Researcher: The target is acyl carrier protein.

Target sequence: MSTIEERVKKIIVEQLGVKEDEVVNSASFVDDLGADSLDTVELVMALEEEFDTEIPDEEAEKITTVQAAIDYIEAANK

Starting nanobody: ELQLVESGGGLVQAGGSLTVSCAASGSSIISNASGWSRQAPGKERELVAEIMQSGSELYADTVKGRFTISRDNAKNTLYLQMNSLKPEDTAMYYCAAEMSENGTYELEEYWGQGTQVTVSG

Predicted structure:
């Protein structure tokens, strides 16, 4: 399979309707990629489904950047 | 237990086309990501194409525009359509799929035995 980073970025591109080159690791979903609160909830749900994991609400609130999403999934899948 | 069996490999002329298939049994392959990797003699295994659980497709740069991954959920089968084949595409092609066991939240990777593709020419 491809890397967790590649898969997470693909999900972000599709969920937020942004270009791949905009999805840099430091990008904020809200501030840089134009996500609203519904978009961020749907993004978290898409991550849960792809990696067959559950993200508690408290942890989901901390997933505000591309890197934060990658880090959570890497830690959950170790 | 998920089992993967590849088929459809063979000898093909350069510029030709071939479809390889991966029949899955024991569990559904649509619940998680699946894909194709290949290994040429004396080289490391490399990812060729992947289809994510969402339906998103990922391709190695060396095959973009020539290869297409797909799956048929009703037949529990993964496909790779290979067009404009080149001698450097010669390799053993392996199917792989992810699956979590019994709610463990840990994806495990399952592999087939491979099907040989040889491009002459």
């Amino acid at each position: 399979m491809s890397t967790i980073e590649e898969r997470v970025k693909k999900i972000i591109v599709e969920q937020l309707g942004v270009k791949e080159d905009e999805v840099v690791n430091s990008a904020s979903f809200v501030d840089d990629l134009g996500a609203d609160s519904l978009d961020t909830v749907e993004l978290v749900m898409a991550l849960e489904e792809e990696f067959d994991t559950e993200i508690p609400d408290e942890e989901a609130e901390k997933i505000t950047t591309v890197q934060a999403a990658i880090d959570y999934i890497e830690a959950a899948n170790k | 237990e998920l089992q993967l069996v590849e088929s459809g490999g063979g000898l093909v002329q350069a510029g030709g086309s071939l479809t390889v298939s991966c029949a899955a049994s024991g569990s559904s392959i649509i619940s998680n990501a699946s894909g194709w990797s290949r290994q040429a003699p004396g080289k490391e295994r490399e990812l060729v194409a992947e289809i994510m659980q969402s339906g998103s497709e990922l391709y190695a740069d060396t095959v973009k525009g020539r290869f297409t991954i797909s799956r048929d959920n009703a037949k529990n089968t993964l496909y790779l359509q290979m067009n404009s084949l080149k001698p450097e595409d010669t390799a053993m092609y392996y199917c792989a799929a992810e699956m979590s066991e019994n709610g463990t939240y840990e994806l495990e990777e399952y592999w087939g035995q491979g099907t040989q593709v040889t491009v002459s020419g």

Modeller: All structures and binding outcomes here come from computation, not measurement.

Researcher: With each chain numbered sequentially, binder E98 in CDR3 rests against target M1 and forms a salt bridge with R7, while binder L107 lies on target F51 and D52. Binder N32 and E57 make only glancing contact. Is N32S+E57G+E98R+L107K an upgrade or a downgrade?

Modeller: A large predicted downgrade, with no reliable bound pose. Arginine could repel target R7, and lysine would put a charge beside the hydrophobic target F51, but this mutant cannot separate the effects.

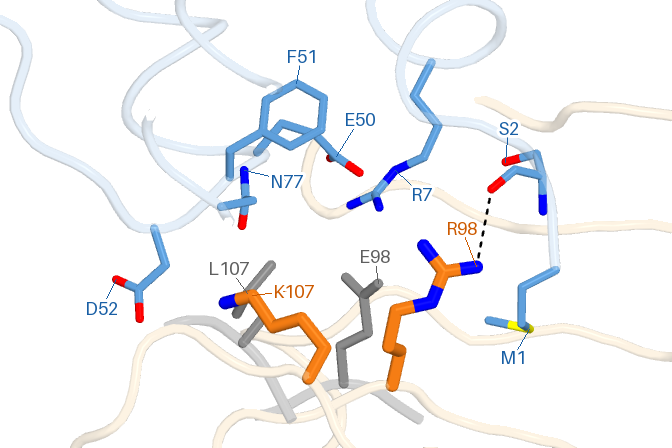
E98R and L107K near target M1, R7, F51 and D52, with old side chains gray, new ones orange and target residues blue. Dashes in these pictures mark polar contacts in a single prediction; some don't hold up in repeat predictions, and the text doesn't count them.

Researcher: How does binding shift, if at all, with E98Q alone, which neutralizes that partner of target R7?

Modeller: It shifts downward in the prediction. Glutamine still touches target M1 and hydrogen-bonds to R7, but the salt bridge is gone. Since the two side chains are similar in shape, the negative charge probably matters.

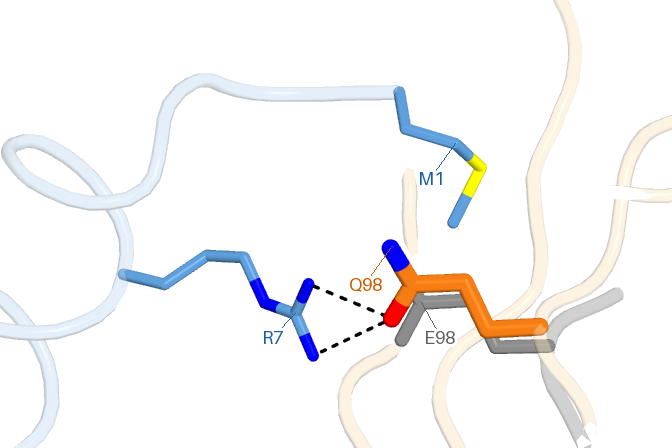
E98Q beside target M1 and R7.

Researcher: Binder S34 in CDR1 just grazes target M1. What happens with S34E?

Modeller: Predicted binding deteriorates, and the binder cannot be placed with confidence. A longer, charged side chain may be hard to accommodate near target M1, though no new contacts are available to confirm that.

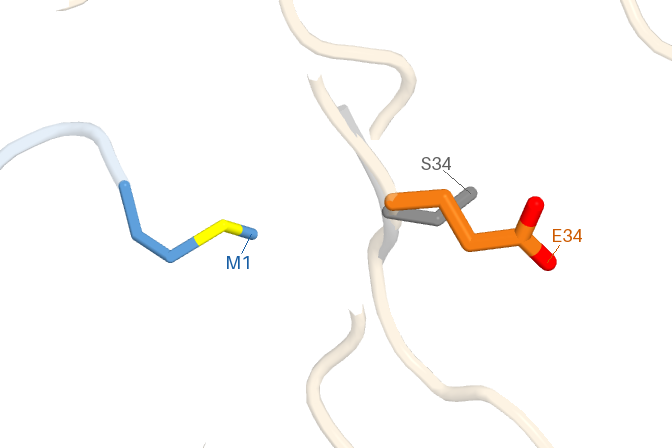
S34E beside target M1.

Researcher: Binder Q53 in CDR2 lies against target E49 and E50, while binder E106 has no steady partner. Will S34F+Q53H+E106F engage the target more strongly?

Modeller: No, less strongly, by prediction. Neither phenylalanine finds a substantial contact. Binder H53 keeps the backbone hydrogen bond to target E50 but leaves E49, and binder L107 comes away from target F51 and D52. That lost packing may be the cost, though no single change can be blamed.

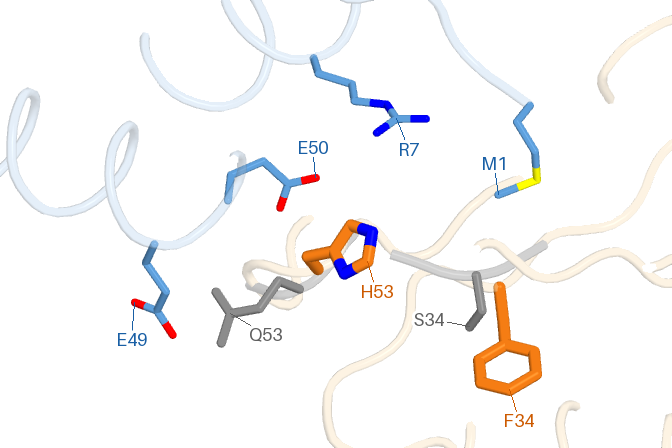
Q53H and S34F with target M1, R7, E49 and E50.

Researcher: Binder S56 in CDR2 touches target K10 and hydrogen-bonds to E14. Assume S56I is introduced. Is binding predicted to drop?

Modeller: No, it's predicted to rise, and S56I joins the parent sequence. Isoleucine gives up the hydrogen bond but covers K10, I11 and E14 on a target helix, while binder S54 gains hydrogen bonds to target E50. Target I11 and the carbon stems of its charged neighbours probably offer a surface better suited to a hydrophobic side chain.

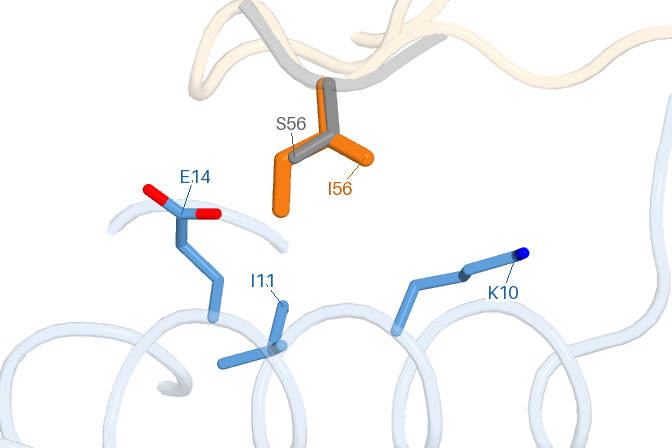
S56I against target K10, I11 and E14.

Researcher: Binder E50 in CDR2 touches target M1, hydrogen-bonds to S2 and pairs with R7. Binder L58 meets target K10, binder Y105 meets target T53 and E54, and binder L107 meets target F51. Is E50G+L58H+Y105V+L107I an upgrade or a downgrade?

Modeller: A severe downgrade is predicted, with no dependable pose. Removing the glutamate's polar network is a plausible cause, although the other changes may contribute.

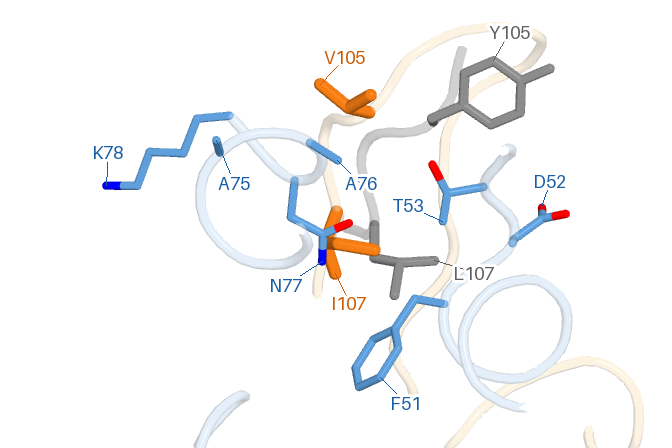
Y105V and L107I laid onto the parent's pose, near target F51, D52, T53 and N77.

Researcher: How does binding shift with only E50T, replacing that partner of target S2 and R7?

Modeller: It shifts sharply downward in the prediction, and no convincing complex emerges. Threonine can hydrogen-bond, but it is short and neutral, so it probably cannot reach target S2 and satisfy R7 as glutamate does.

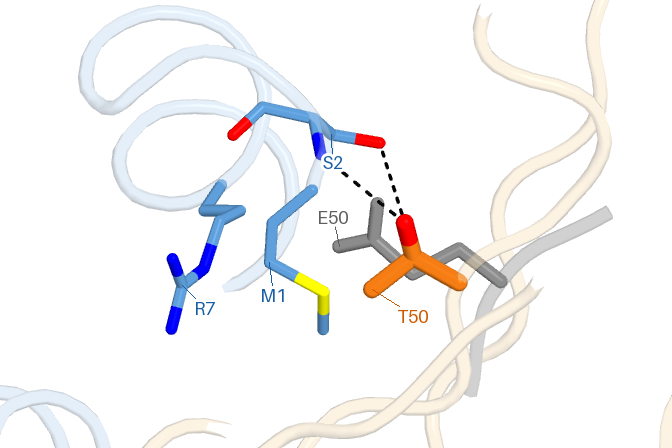
Binder E50T with target M1, S2 and R7.

Researcher: Binder A33 in CDR1 skims target M1, R7 and E50, binder E106 skims target K78, and binder L107 sits on target F51. What happens with A33L+E106K+L107F?

Modeller: Modelled binding deteriorates. Binder F107 keeps target F51 and adds a backbone hydrogen bond to N77, but binder L33 finds no steady partner. Packing on target M1, S2 and E49 is also reduced. Those losses may outweigh the gains, without showing which change is responsible.

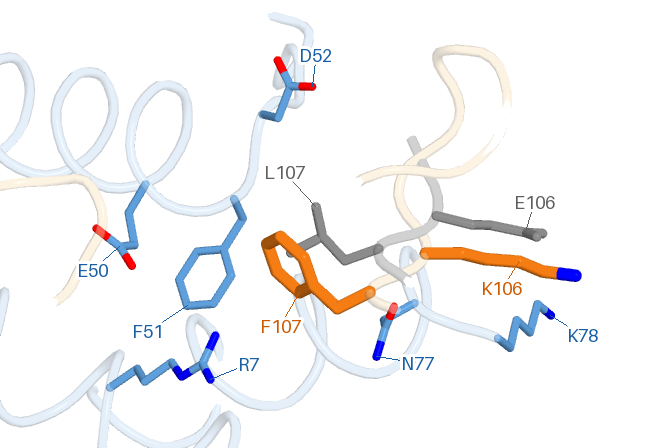
L107F and E106K near target F51, D52, N77 and K78.

Researcher: Binder N32 in CDR1 only brushes target E50 and D52. Will N32L let the binder engage more strongly?

Modeller: No, it is expected to bind less strongly. Leucine makes no lasting contact, and binder Q53 trades packing on target E49 for a hydrogen bond to its backbone. This acidic edge may offer leucine little, but the contacts give no clear explanation.

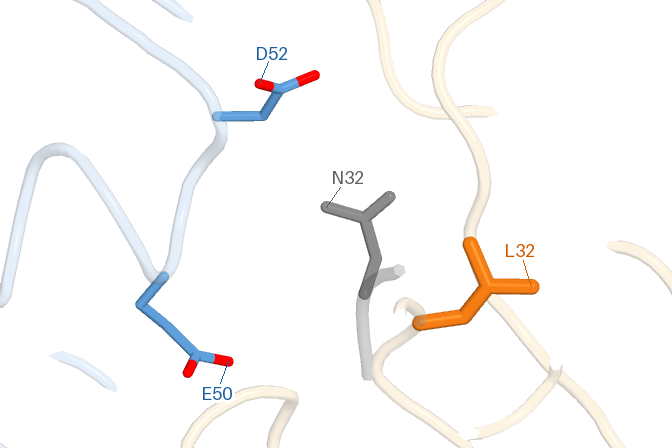
N32L near target E50 and D52.

Researcher: Binder N32, A33 and A96 sit at the fringe of the interface, while binder E50 holds target S2 and R7. Assume N32F+A33G+E50Y+A96V is introduced. Is binding predicted to drop?

Modeller: Yes, it's predicted to drop steeply, leaving the pose unresolved. Tyrosine has length but no negative charge, so losing the salt bridge to target R7 is again a likely contributor.

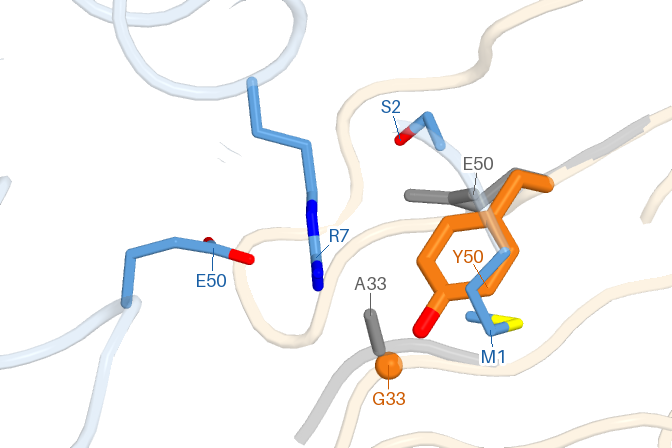
Binder E50Y and A33G laid onto the parent's pose, with target M1, S2, R7 and E50.

Researcher: Binder S54 hydrogen-bonds to target E50, and binder E109 to the backbone of target M1. With the binder's own E50 also replaced, is E50R+S54D+E109H an upgrade or a downgrade?

Modeller: A major predicted downgrade, without a trustworthy pose. In the parent's arrangement, arginine would face target R7 and aspartate would face target E50, so repulsion between like charges is plausible at both sites.

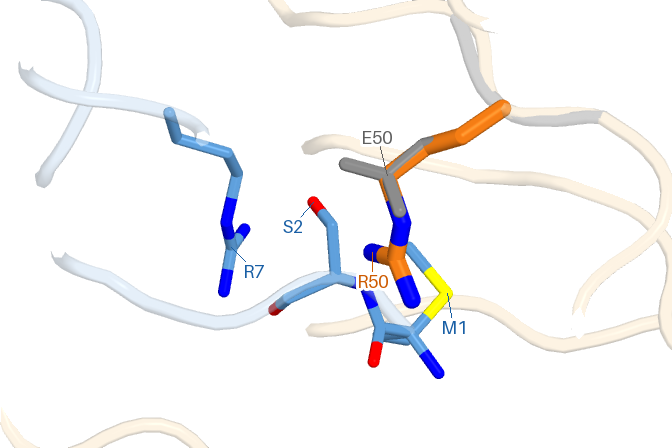
Binder E50R laid onto the parent's pose, beside target M1, S2 and R7.

Researcher: Binder Y105 in CDR3 lies across target T53 and E54. How does binding shift, if at all, with Y105L?

Modeller: Computed binding shifts downward. Leucine contacts target A76 instead, binder S100 loses its hydrogen bond to target D52, and CDR2 loses some packing on target K10 and E49. The cost may come from this rearrangement more than from a strict need for the ring.

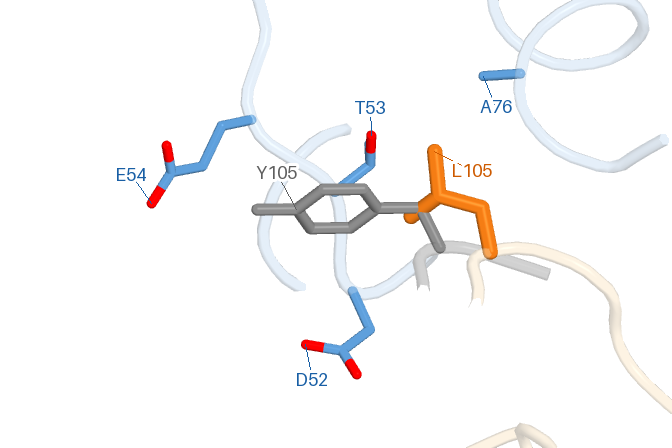
Y105L with target D52, T53, E54 and A76.

Researcher: Binder Q53 contacts target E49 and E50, while binder Y105 and L107 cover the target loop from F51 to E54. What happens with Q53K+Y105G+L107F?

Modeller: Predicted binding improves, and this mutant becomes the parent sequence. Binder K53 hydrogen-bonds to the backbone of target E49 and keeps its hold on target E50. Binder F107 spans target F51 and N77, while binder G105 makes only faint contact and S100 loses its hydrogen bond. Lysine plausibly suits the acidic surroundings, and glycine may let CDR3 settle differently. None earns the credit alone, and L107F also appears in an earlier losing mutant.

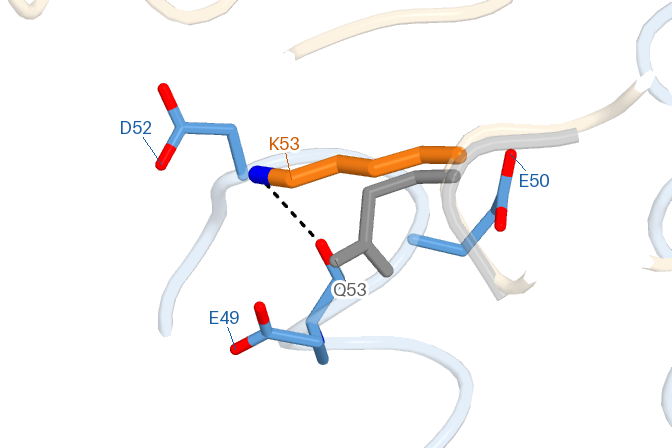
Q53K beside target E49, E50 and D52.

Researcher: Binder I56 covers target K10, I11 and E14, binder E98 pairs with target R7, and binder F107 meets target F51 and N77. Will I56V+E98I+F107L engage more strongly?

Modeller: No, far less strongly in the prediction. Valine no longer reaches target I11, isoleucine cannot pair with R7, and leucine loses F51. A new salt bridge from binder K53 to target D52 apparently cannot offset these combined losses.

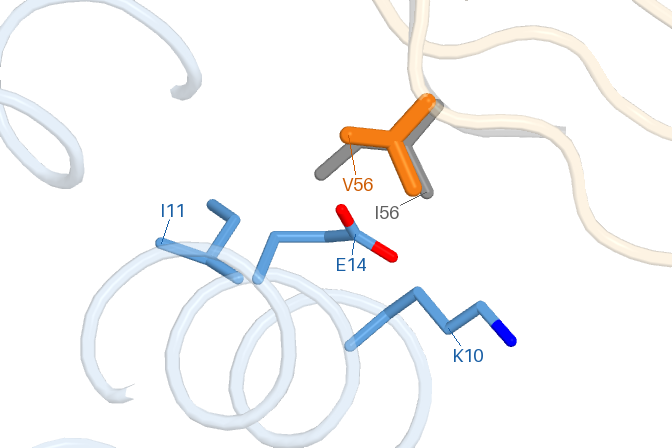
I56V against target K10, I11 and E14.

Researcher: Binder A33 and S34 lightly touch target M1, binder G105 grazes target D52, A76 and N77, and binder I56 reaches target I11. Assume A33H+S34G+I56V+G105S is introduced. Is binding predicted to drop?

Modeller: Yes, it's predicted to drop a long way. Binder H33 presses against target M1 and R7, binder E50 loses its salt bridge to that arginine, and valine again misses target I11. Histidine may be crowding the charge pair, though its effect is not isolated.

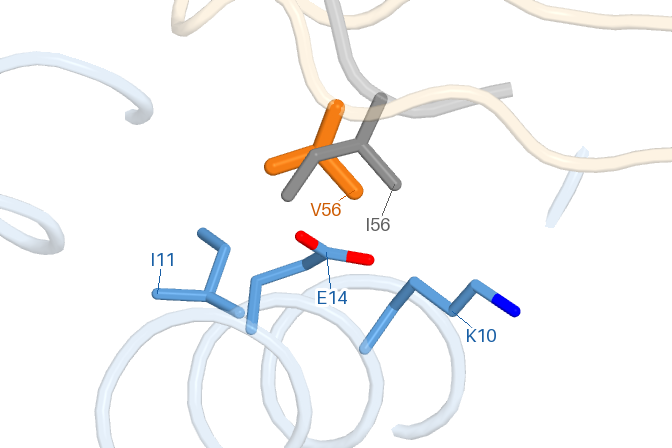
I56V with target K10, I11 and E14.

Researcher: Binder S54 hydrogen-bonds to target E50, and binder L58 rests on target K10. In CDR3, T104 brushes target A76 and E106 lies against target K78. Is S54I+L58M+T104N+E106K an upgrade or a downgrade?

Modeller: A predicted upgrade, so these changes are kept. Binder I54 retains the backbone hydrogen bond and nestles against target I11, E49 and E50. Binder M58 extends across target S2, E6 and K10, and binder K53 gains a salt bridge to target D52. Binder N104 and K106 touch the same partners as their predecessors. Broader packing by CDR2 is the likeliest explanation, but the changes are only tested together.

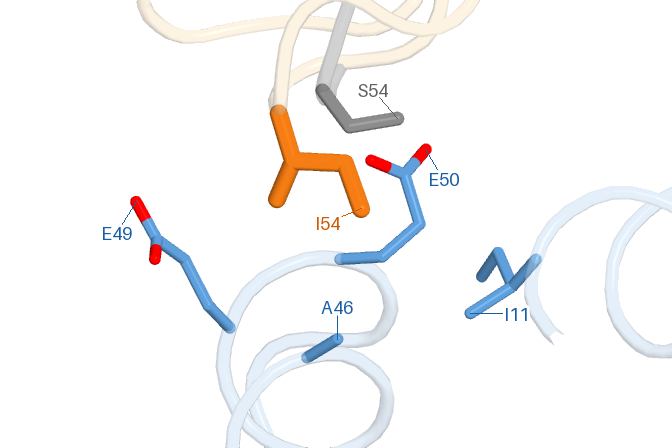
S54I among target I11, A46, E49 and E50.

Researcher: Which design is best overall?

Modeller: The one carrying Q53K+S54I+S56I+L58M+T104N+Y105G+E106K+L107F. It is predicted to bind far better than the starting nanobody, with a confidently modelled interface.

Final sequence: ELQLVESGGGLVQAGGSLTVSCAASGSSIISNASGWSRQAPGKERELVAEIMKIGIEMYADTVKGRFTISRDNAKNTLYLQMNSLKPEDTAMYYCAAEMSENGNGKFEEYWGQGTQVTVSG

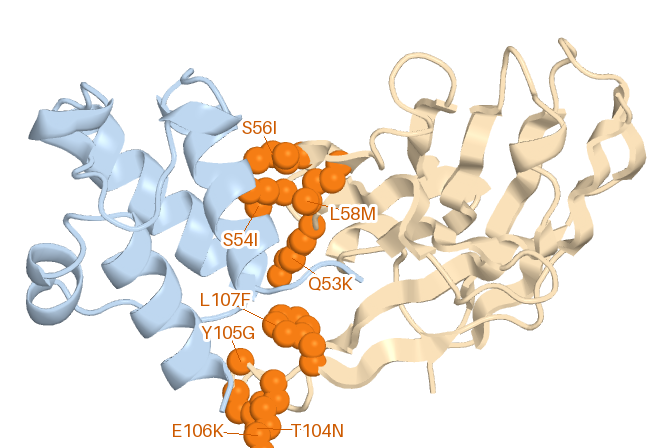
The whole final complex, with the target pale blue, the binder pale orange and side chains that differ from the start as orange spheres.

Researcher: What does this target want from a binder?

Modeller: The predictions favor glutamates at binder positions 50 and 98, both paired with target R7. Replacing either alone lowers predicted binding, drastically so for E50T. Around them, framework L47 and CDR3 E109 help hold the target's N-terminus.

They also favor hydrophobic CDR2 side chains over the target helix bearing K10 and I11. Binder I56 has the most direct support, with M52, I54 and M58 completing the patch. Along the target's loop, the best design places binder K53 and S100 by target D52 and binder F107 on target F51, with glycine at binder position 105, although the changes there succeed only as a group.

The predictions argue against neutralizing or reversing either key glutamate, and against enlarging binder positions 32 to 34, where every mutant tried fares worse. Valine at binder position 56 also looks risky, since it falls short of target I11 in both mutants that carry it.